# Side-chain swaps in a minibinder against a Peptoniphilus MaoC domain protein

Target, the MaoC domain protein from Peptoniphilus: MYLEDYFVGQTFNIDSVKITEEHILEHAKKYDPRPFHLDKSVAEKTRFKKLFASGLMTLNVCWGEWVKTKIDEKGVIAGIGMDNIRWLAPVFADDELHSILTVSEITPSVKNPHGVVKFDMVSMNQNDEIVLTLTAIVLIAKNPSI

Starting minibinder: MTPEQRERRIRRTARLLTRSLRRALRSYRRGEASSRQLKSYLRYLIRDLRSSPDARDYRDLIRRLEEVLERAERRDRRRR

All structures and outcomes described here were computed predictions, and none was measured in an assay.

## Variant 1: glutamine 5 to phenylalanine, arginine 9 to threonine, arginine 12 to valine

This triple substitution in binder helix 1 reduced predicted affinity relative to the start, which remained the working design. The swaps removed two positive charges and added hydrophobic surface, but neither sequence could be placed reliably on the target, so contacts offered no explanation.

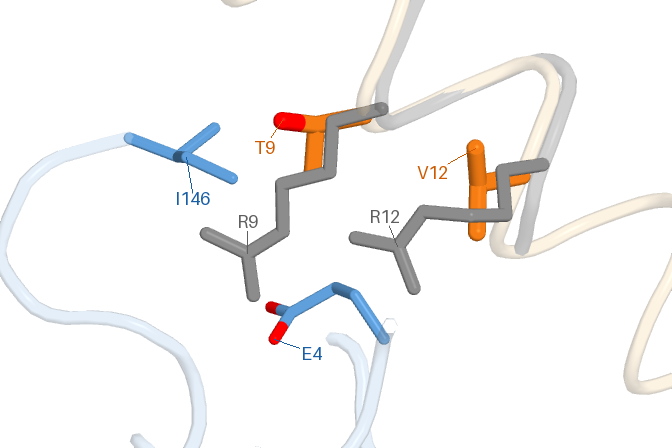
Arginine 12 to valine and arginine 9 to threonine, with the old binder laid onto the new pose, old side chains in gray, new ones in orange, and target Glu4 and Ile146 in blue. These views use one predicted model apiece and draw its polar contacts as dashes; the description keeps to bonds found in a majority of the models.

## Variant 2: threonine 13 to valine, serine 20 to alanine, alanine 24 to serine

In this helix 1 mutant, predicted target binding was greatly enhanced. A defined pose emerged, with binder Val13 against target Asn13, binder Ala20 grazing target Gly9 and Thr11, and binder Ser24 against target Phe7. Removing the hydroxyls at positions 13 and 20 may have made this face easier to bury, although no swap was tested alone. All three were carried into the working design.

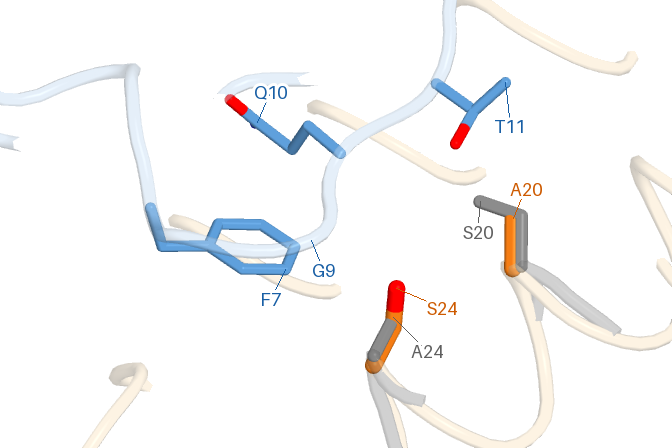
Serine 20 to alanine and alanine 24 to serine, with target Phe7, Gly9, Gln10 and Thr11.

## Variant 3: glutamine 5 to phenylalanine, leucine 17 to glutamine, tyrosine 41 to valine

Per the model, binding after these swaps moved far below that of the working design. Binder Gln5 had hydrogen-bonded to target Asn127, and binder Leu17 had brushed target Thr11. On binder helix 2, Tyr41 had rested against target Phe7, Gln10 and Thr11 and hydrogen-bonded to the Thr11 backbone. The variant had no reliable pose, possibly because neither phenylalanine nor valine could replace those hydrogen bonds.

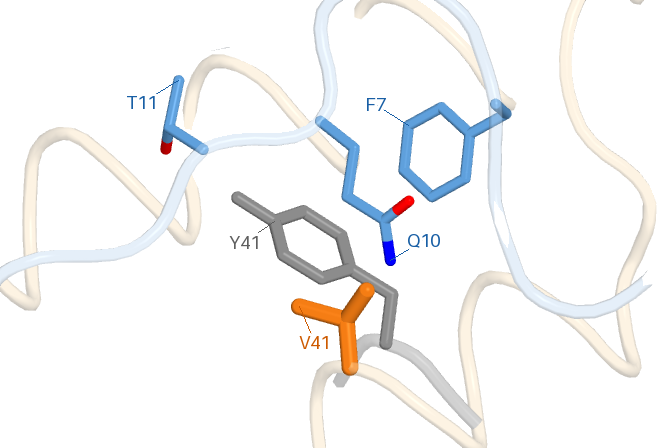
Tyrosine 41 to valine, with target Phe7, Gln10 and Thr11.

## Variant 4: glutamine 37 to phenylalanine, tyrosine 41 to tryptophan, aspartate 48 to threonine

These helix 2 substitutions greatly reduced predicted affinity. Binder Gln37 had hydrogen-bonded to the backbone of target Glu4 and Tyr6, whereas binder Asp48 had only skimmed target Asn13. The binder's placement became uncertain. Larger rings at positions 37 and 41 may have crowded target Phe7 and disrupted the backbone bonds, but the three effects could not be separated.

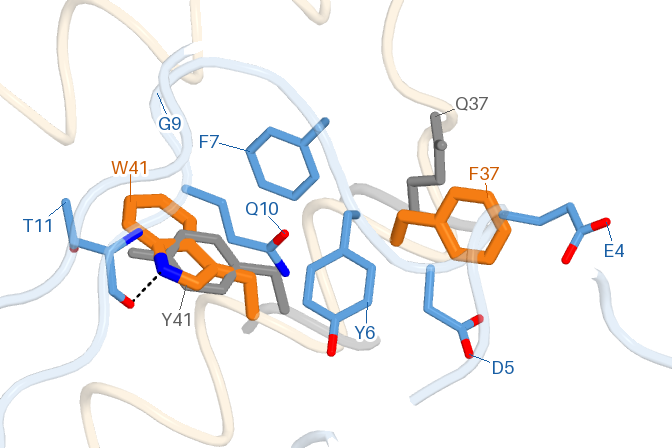
Glutamine 37 to phenylalanine and tyrosine 41 to tryptophan, with target Glu4 through Phe7 and Gly9 through Thr11.

## Variant 5: tyrosine 41 to asparagine

In the tyrosine 41 to asparagine mutant, predicted target binding was diminished. Binder Asn41 still met target Phe7 and Gln10 and bonded to the Thr11 backbone, but no longer packed against Thr11. Elsewhere, binder Leu16 gained target Met124 while binder Met1 lost target Glu96, among other changes. The amide appeared to replace tyrosine's hydrogen bond without matching the reach of its ring.

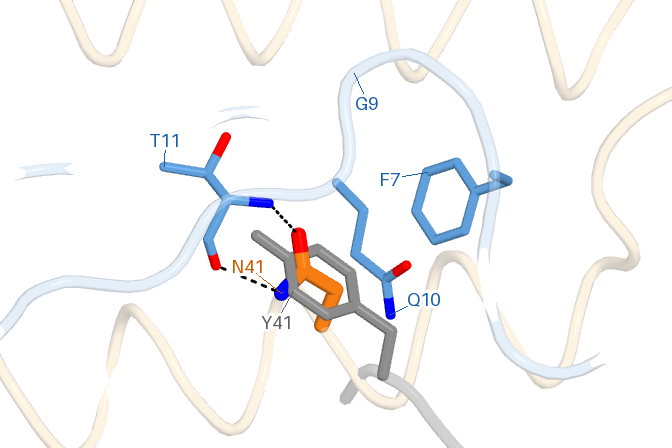
Tyrosine 41 to asparagine, with target Phe7, Gly9, Gln10 and Thr11.

## Variant 6: tyrosine 41 to histidine

Modelled binding after tyrosine 41 to histidine moved sharply downward. No dependable pose remained to preserve the contacts with target Phe7, Gln10 and Thr11. Histidine is aromatic and can hydrogen-bond, so the loss suggested that tyrosine's length or less polar ring also mattered.

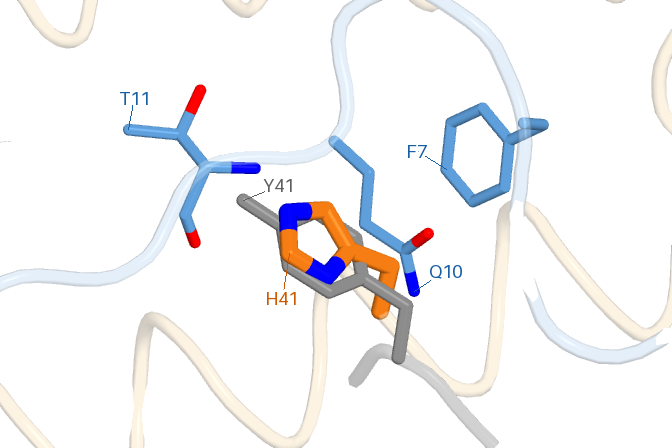
Tyrosine 41 to histidine, with target Phe7, Gln10 and Thr11.

## Variant 7: valine 13 to asparagine

The valine 13 to asparagine substitution greatly reduced predicted affinity. Binder Val13 had leaned on target Asn13 from helix 1, and without it the complex was poorly defined. A small nonpolar group apparently suited this spot despite its polar partner, perhaps because asparagine is costlier to bury and less favorable in a helix.

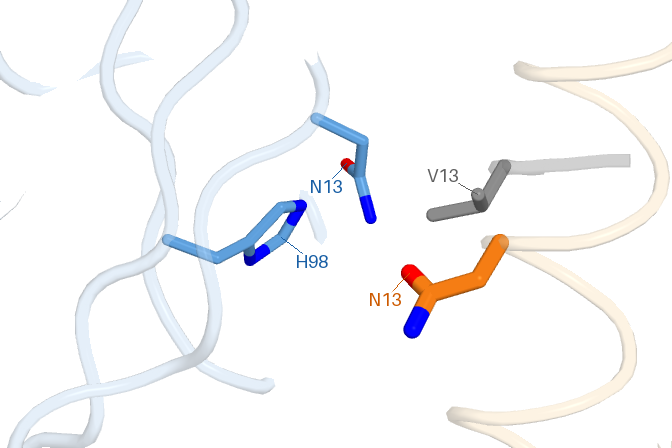
Valine 13 to asparagine in the binder, with target Asn13 and His98.

## Variant 8: arginine 36 to phenylalanine

The arginine 36 to phenylalanine mutant had diminished predicted binding. On binder helix 2, Arg36 had formed a salt bridge with target Asp5. Phenylalanine still lay against that residue but could not complement its negative charge, which probably accounted for the loss.

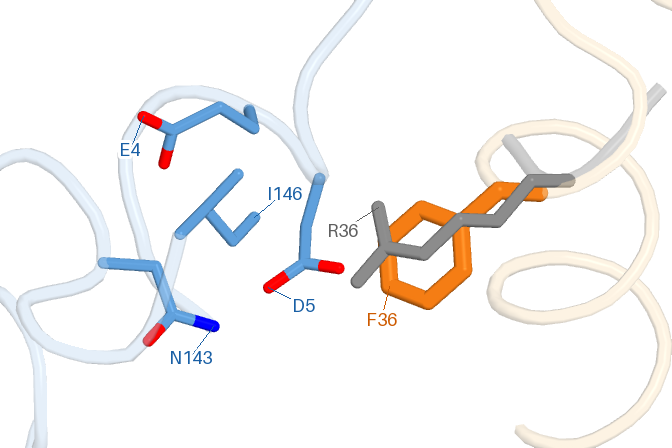
Arginine 36 to phenylalanine, with target Glu4, Asp5, Asn143 and Ile146.

## Variant 9: glutamine 37 to leucine

Per the model, binding after glutamine 37 to leucine fell steeply. Binder Gln37 had touched target Phe7 and bonded to the backbone of target Glu4 and Tyr6, whereas the variant found no convincing placement. Leucine has similar bulk but no amide, which pointed to those hydrogen bonds as an anchor for helix 2.

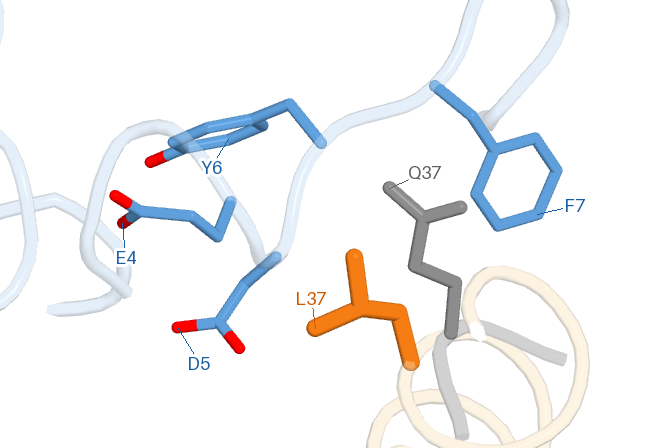
Glutamine 37 to leucine, with the variant laid onto the earlier pose beside target Glu4, Asp5, Tyr6 and Phe7.

## Variant 10: glutamine 5 to glutamate

The glutamine 5 to glutamate substitution greatly reduced predicted affinity. Early in helix 1, binder Gln5 had engaged target Gln126 and Asn127, but Glu5 held no consistent contact. Binder Met1 lost target Glu96, and binder Arg9 traded its hydrogen bond to target Ser16 for a salt bridge with target Asp15. A carboxylate may have been poorly suited to this acidic neighborhood, with the rearranged contacts failing to compensate in this design.

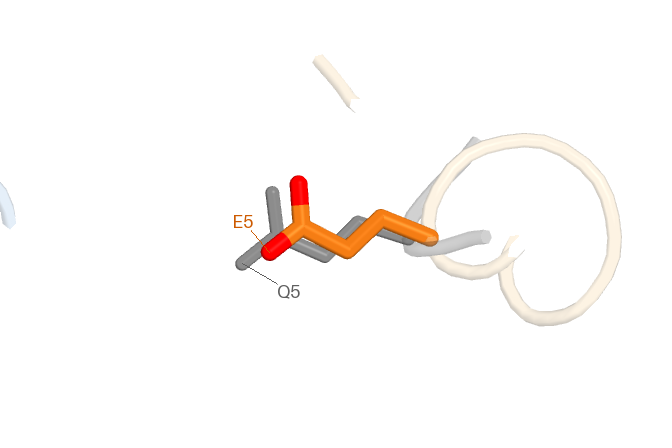
Glutamine 5 to glutamate, with the old binder laid onto the new pose and no target residue near enough to draw.

## Variant 11: glutamine 5 to asparagine, alanine 20 to lysine, tyrosine 41 to histidine

In this triple mutant, predicted target binding was strongly diminished. The shorter binder Asn5 kept target Gln126 but lost the bond to target Asn127. Binder Lys20 reached target Thr11 and hydrogen-bonded to target Thr102, while binder Arg23 lost its bond to the target Gly9 backbone. Binder His41 retained tyrosine's contacts here, although that swap alone had been very unfavorable, so the contacts explained the result only partly.

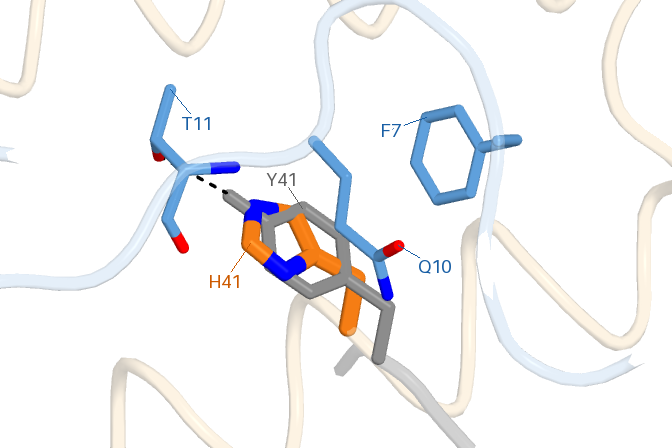
Tyrosine 41 to histidine within the triple mutant, with target Phe7, Gln10 and Thr11.

## Variant 12: arginine 9 to phenylalanine, arginine 12 to methionine, leucine 16 to asparagine

Computed binding after these helix 1 swaps moved far downward. Binder position 9 exchanged a hydrogen bond to target Ser16 for packing against target Asp15 and His98. Binder position 12 moved from target Met124 and Asp128 to target His98 and Ile100. Binder Asn16 only grazed target Asn13 and Ile100, whereas leucine had sat against Ile100. Losing positive charge near the aspartates and loosening a hydrophobic contact may both have contributed.

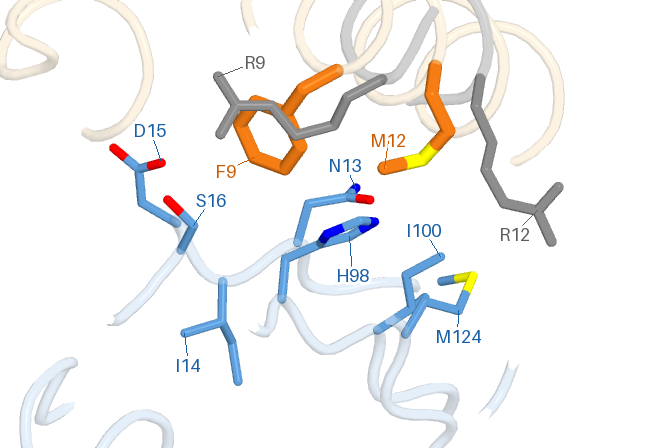
Arginine 12 to methionine and arginine 9 to phenylalanine, with target residues including Asp15, Ser16, His98, Ile100 and Met124.

## Variant 13: tyrosine 44 to methionine

The tyrosine 44 to methionine substitution in helix 2 enhanced predicted affinity. Binder Met44 kept contact with target Met1 and Ile71 but gave up target Phe12. Meanwhile, binder Ser40 gained packing and a hydrogen bond with target Asp5, and binder Leu17 settled against target Thr11. The slimmer, flexible side chain may have fitted this hydrophobic patch while letting both helices seat more closely. The swap joined the working design.

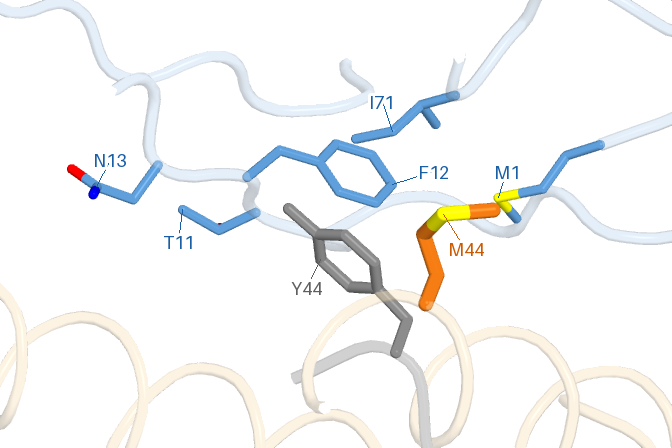
Tyrosine 44 to methionine, with target Met1, Thr11, Phe12, Asn13 and Ile71.

## Variant 14: glutamine 5 to glutamate, alongside Met44

In this glutamine 5 to glutamate mutant, predicted target binding was roughly preserved. Binder Glu5 left target Gln126 and Asn127 and lay near the like-charged target Glu96. The pose shifted, with binder Arg8 switching its salt bridge from target Asp128 to Glu96 and binder Arg9 pairing with target Asp15. These pairings may have offset the losses, although the latter had also formed in variant 10, where the same swap was costly. The working design kept Gln5.

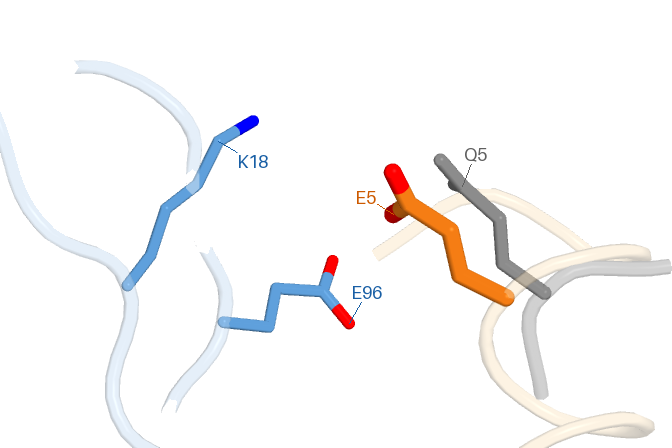
Glutamine 5 to glutamate, with the old binder laid onto the new pose beside target Lys18 and Glu96.

## Variant 15: leucine 16 to glycine, leucine 17 to serine, aspartate 60 to alanine

Per the model, binding after these swaps dropped far below that of the working design. Binder Leu16 and Leu17 had covered target Ile100 and Thr11, respectively, while Asp60 on binder helix 3 had no persistent target partner. The pose became unreliable, plausibly through lost packing and glycine's tendency to destabilize helices, though no swap was isolated.

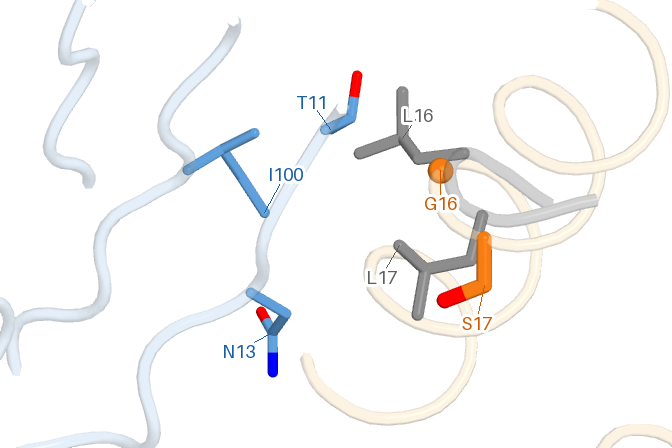
Leucine 16 to glycine and leucine 17 to serine, with the variant laid onto the earlier pose beside target Thr11, Asn13 and Ile100.

## Variant 16: arginine 23 to lysine, arginine 47 to tyrosine, serine 52 to alanine

This triple substitution greatly reduced predicted affinity. Binder Arg23 on helix 1 had hydrogen-bonded to target Thr11 and the Gly9 backbone, binder Arg47 on helix 2 to the target Thr69 backbone, and binder loop residue Ser52 to target Asp15. Disturbing these bonds together may explain why no trustworthy pose remained, but their individual importance was unresolved.

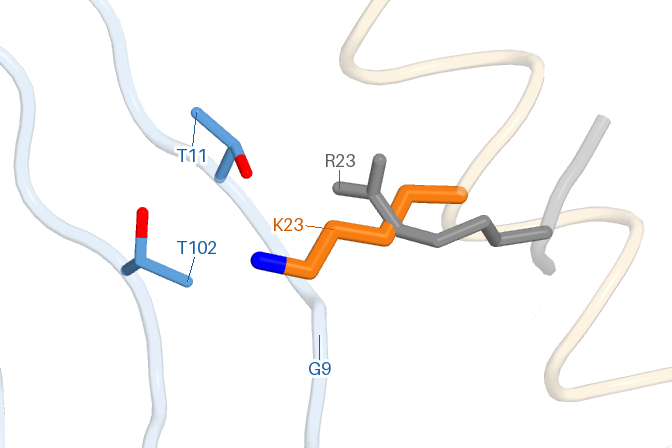
Arginine 23 to lysine, with target Gly9, Thr11 and Thr102.

## The final design and what the predictions favored

The best design was variant 13, which combined threonine 13 to valine, serine 20 to alanine, alanine 24 to serine and tyrosine 44 to methionine. It had a confidently modelled interface and far better predicted binding than the start.

Final minibinder: MTPEQRERRIRRVARLLTRALRRSLRSYRRGEASSRQLKSYLRMLIRDLRSSPDARDYRDLIRRLEEVLERAERRDRRRR

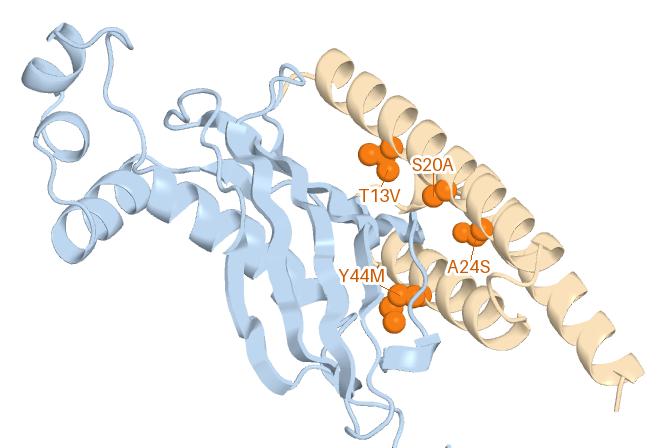
The whole final complex, with the target in pale blue, the binder in pale orange and side chains that differ from the start as orange spheres.

The predictions favored a binder whose helix 2 hydrogen-bonded to the target backbone on either side of target Phe7, using glutamine at position 37 and tyrosine at 41. They also preferred a positive charge at binder position 36, near target Asp5, and flexible methionine over tyrosine at 44, against target Met1 and Ile71.

On binder helix 1, they favored a small nonpolar valine at 13, accompanied by alanine at 20 and serine at 24, and a neutral glutamine at 5. Combined swaps gave less direct support for leucines at binder positions 16 and 17, arginines at 9, 12, 23 and 47, and serine at 52.

The binder changes to avoid, on these predictions, were a nonpolar residue at 37, shorter polar substitutes for Tyr41, asparagine at 13 and phenylalanine at 36. Glutamate at 5 was at best neutral, and its cost depended on the surrounding design.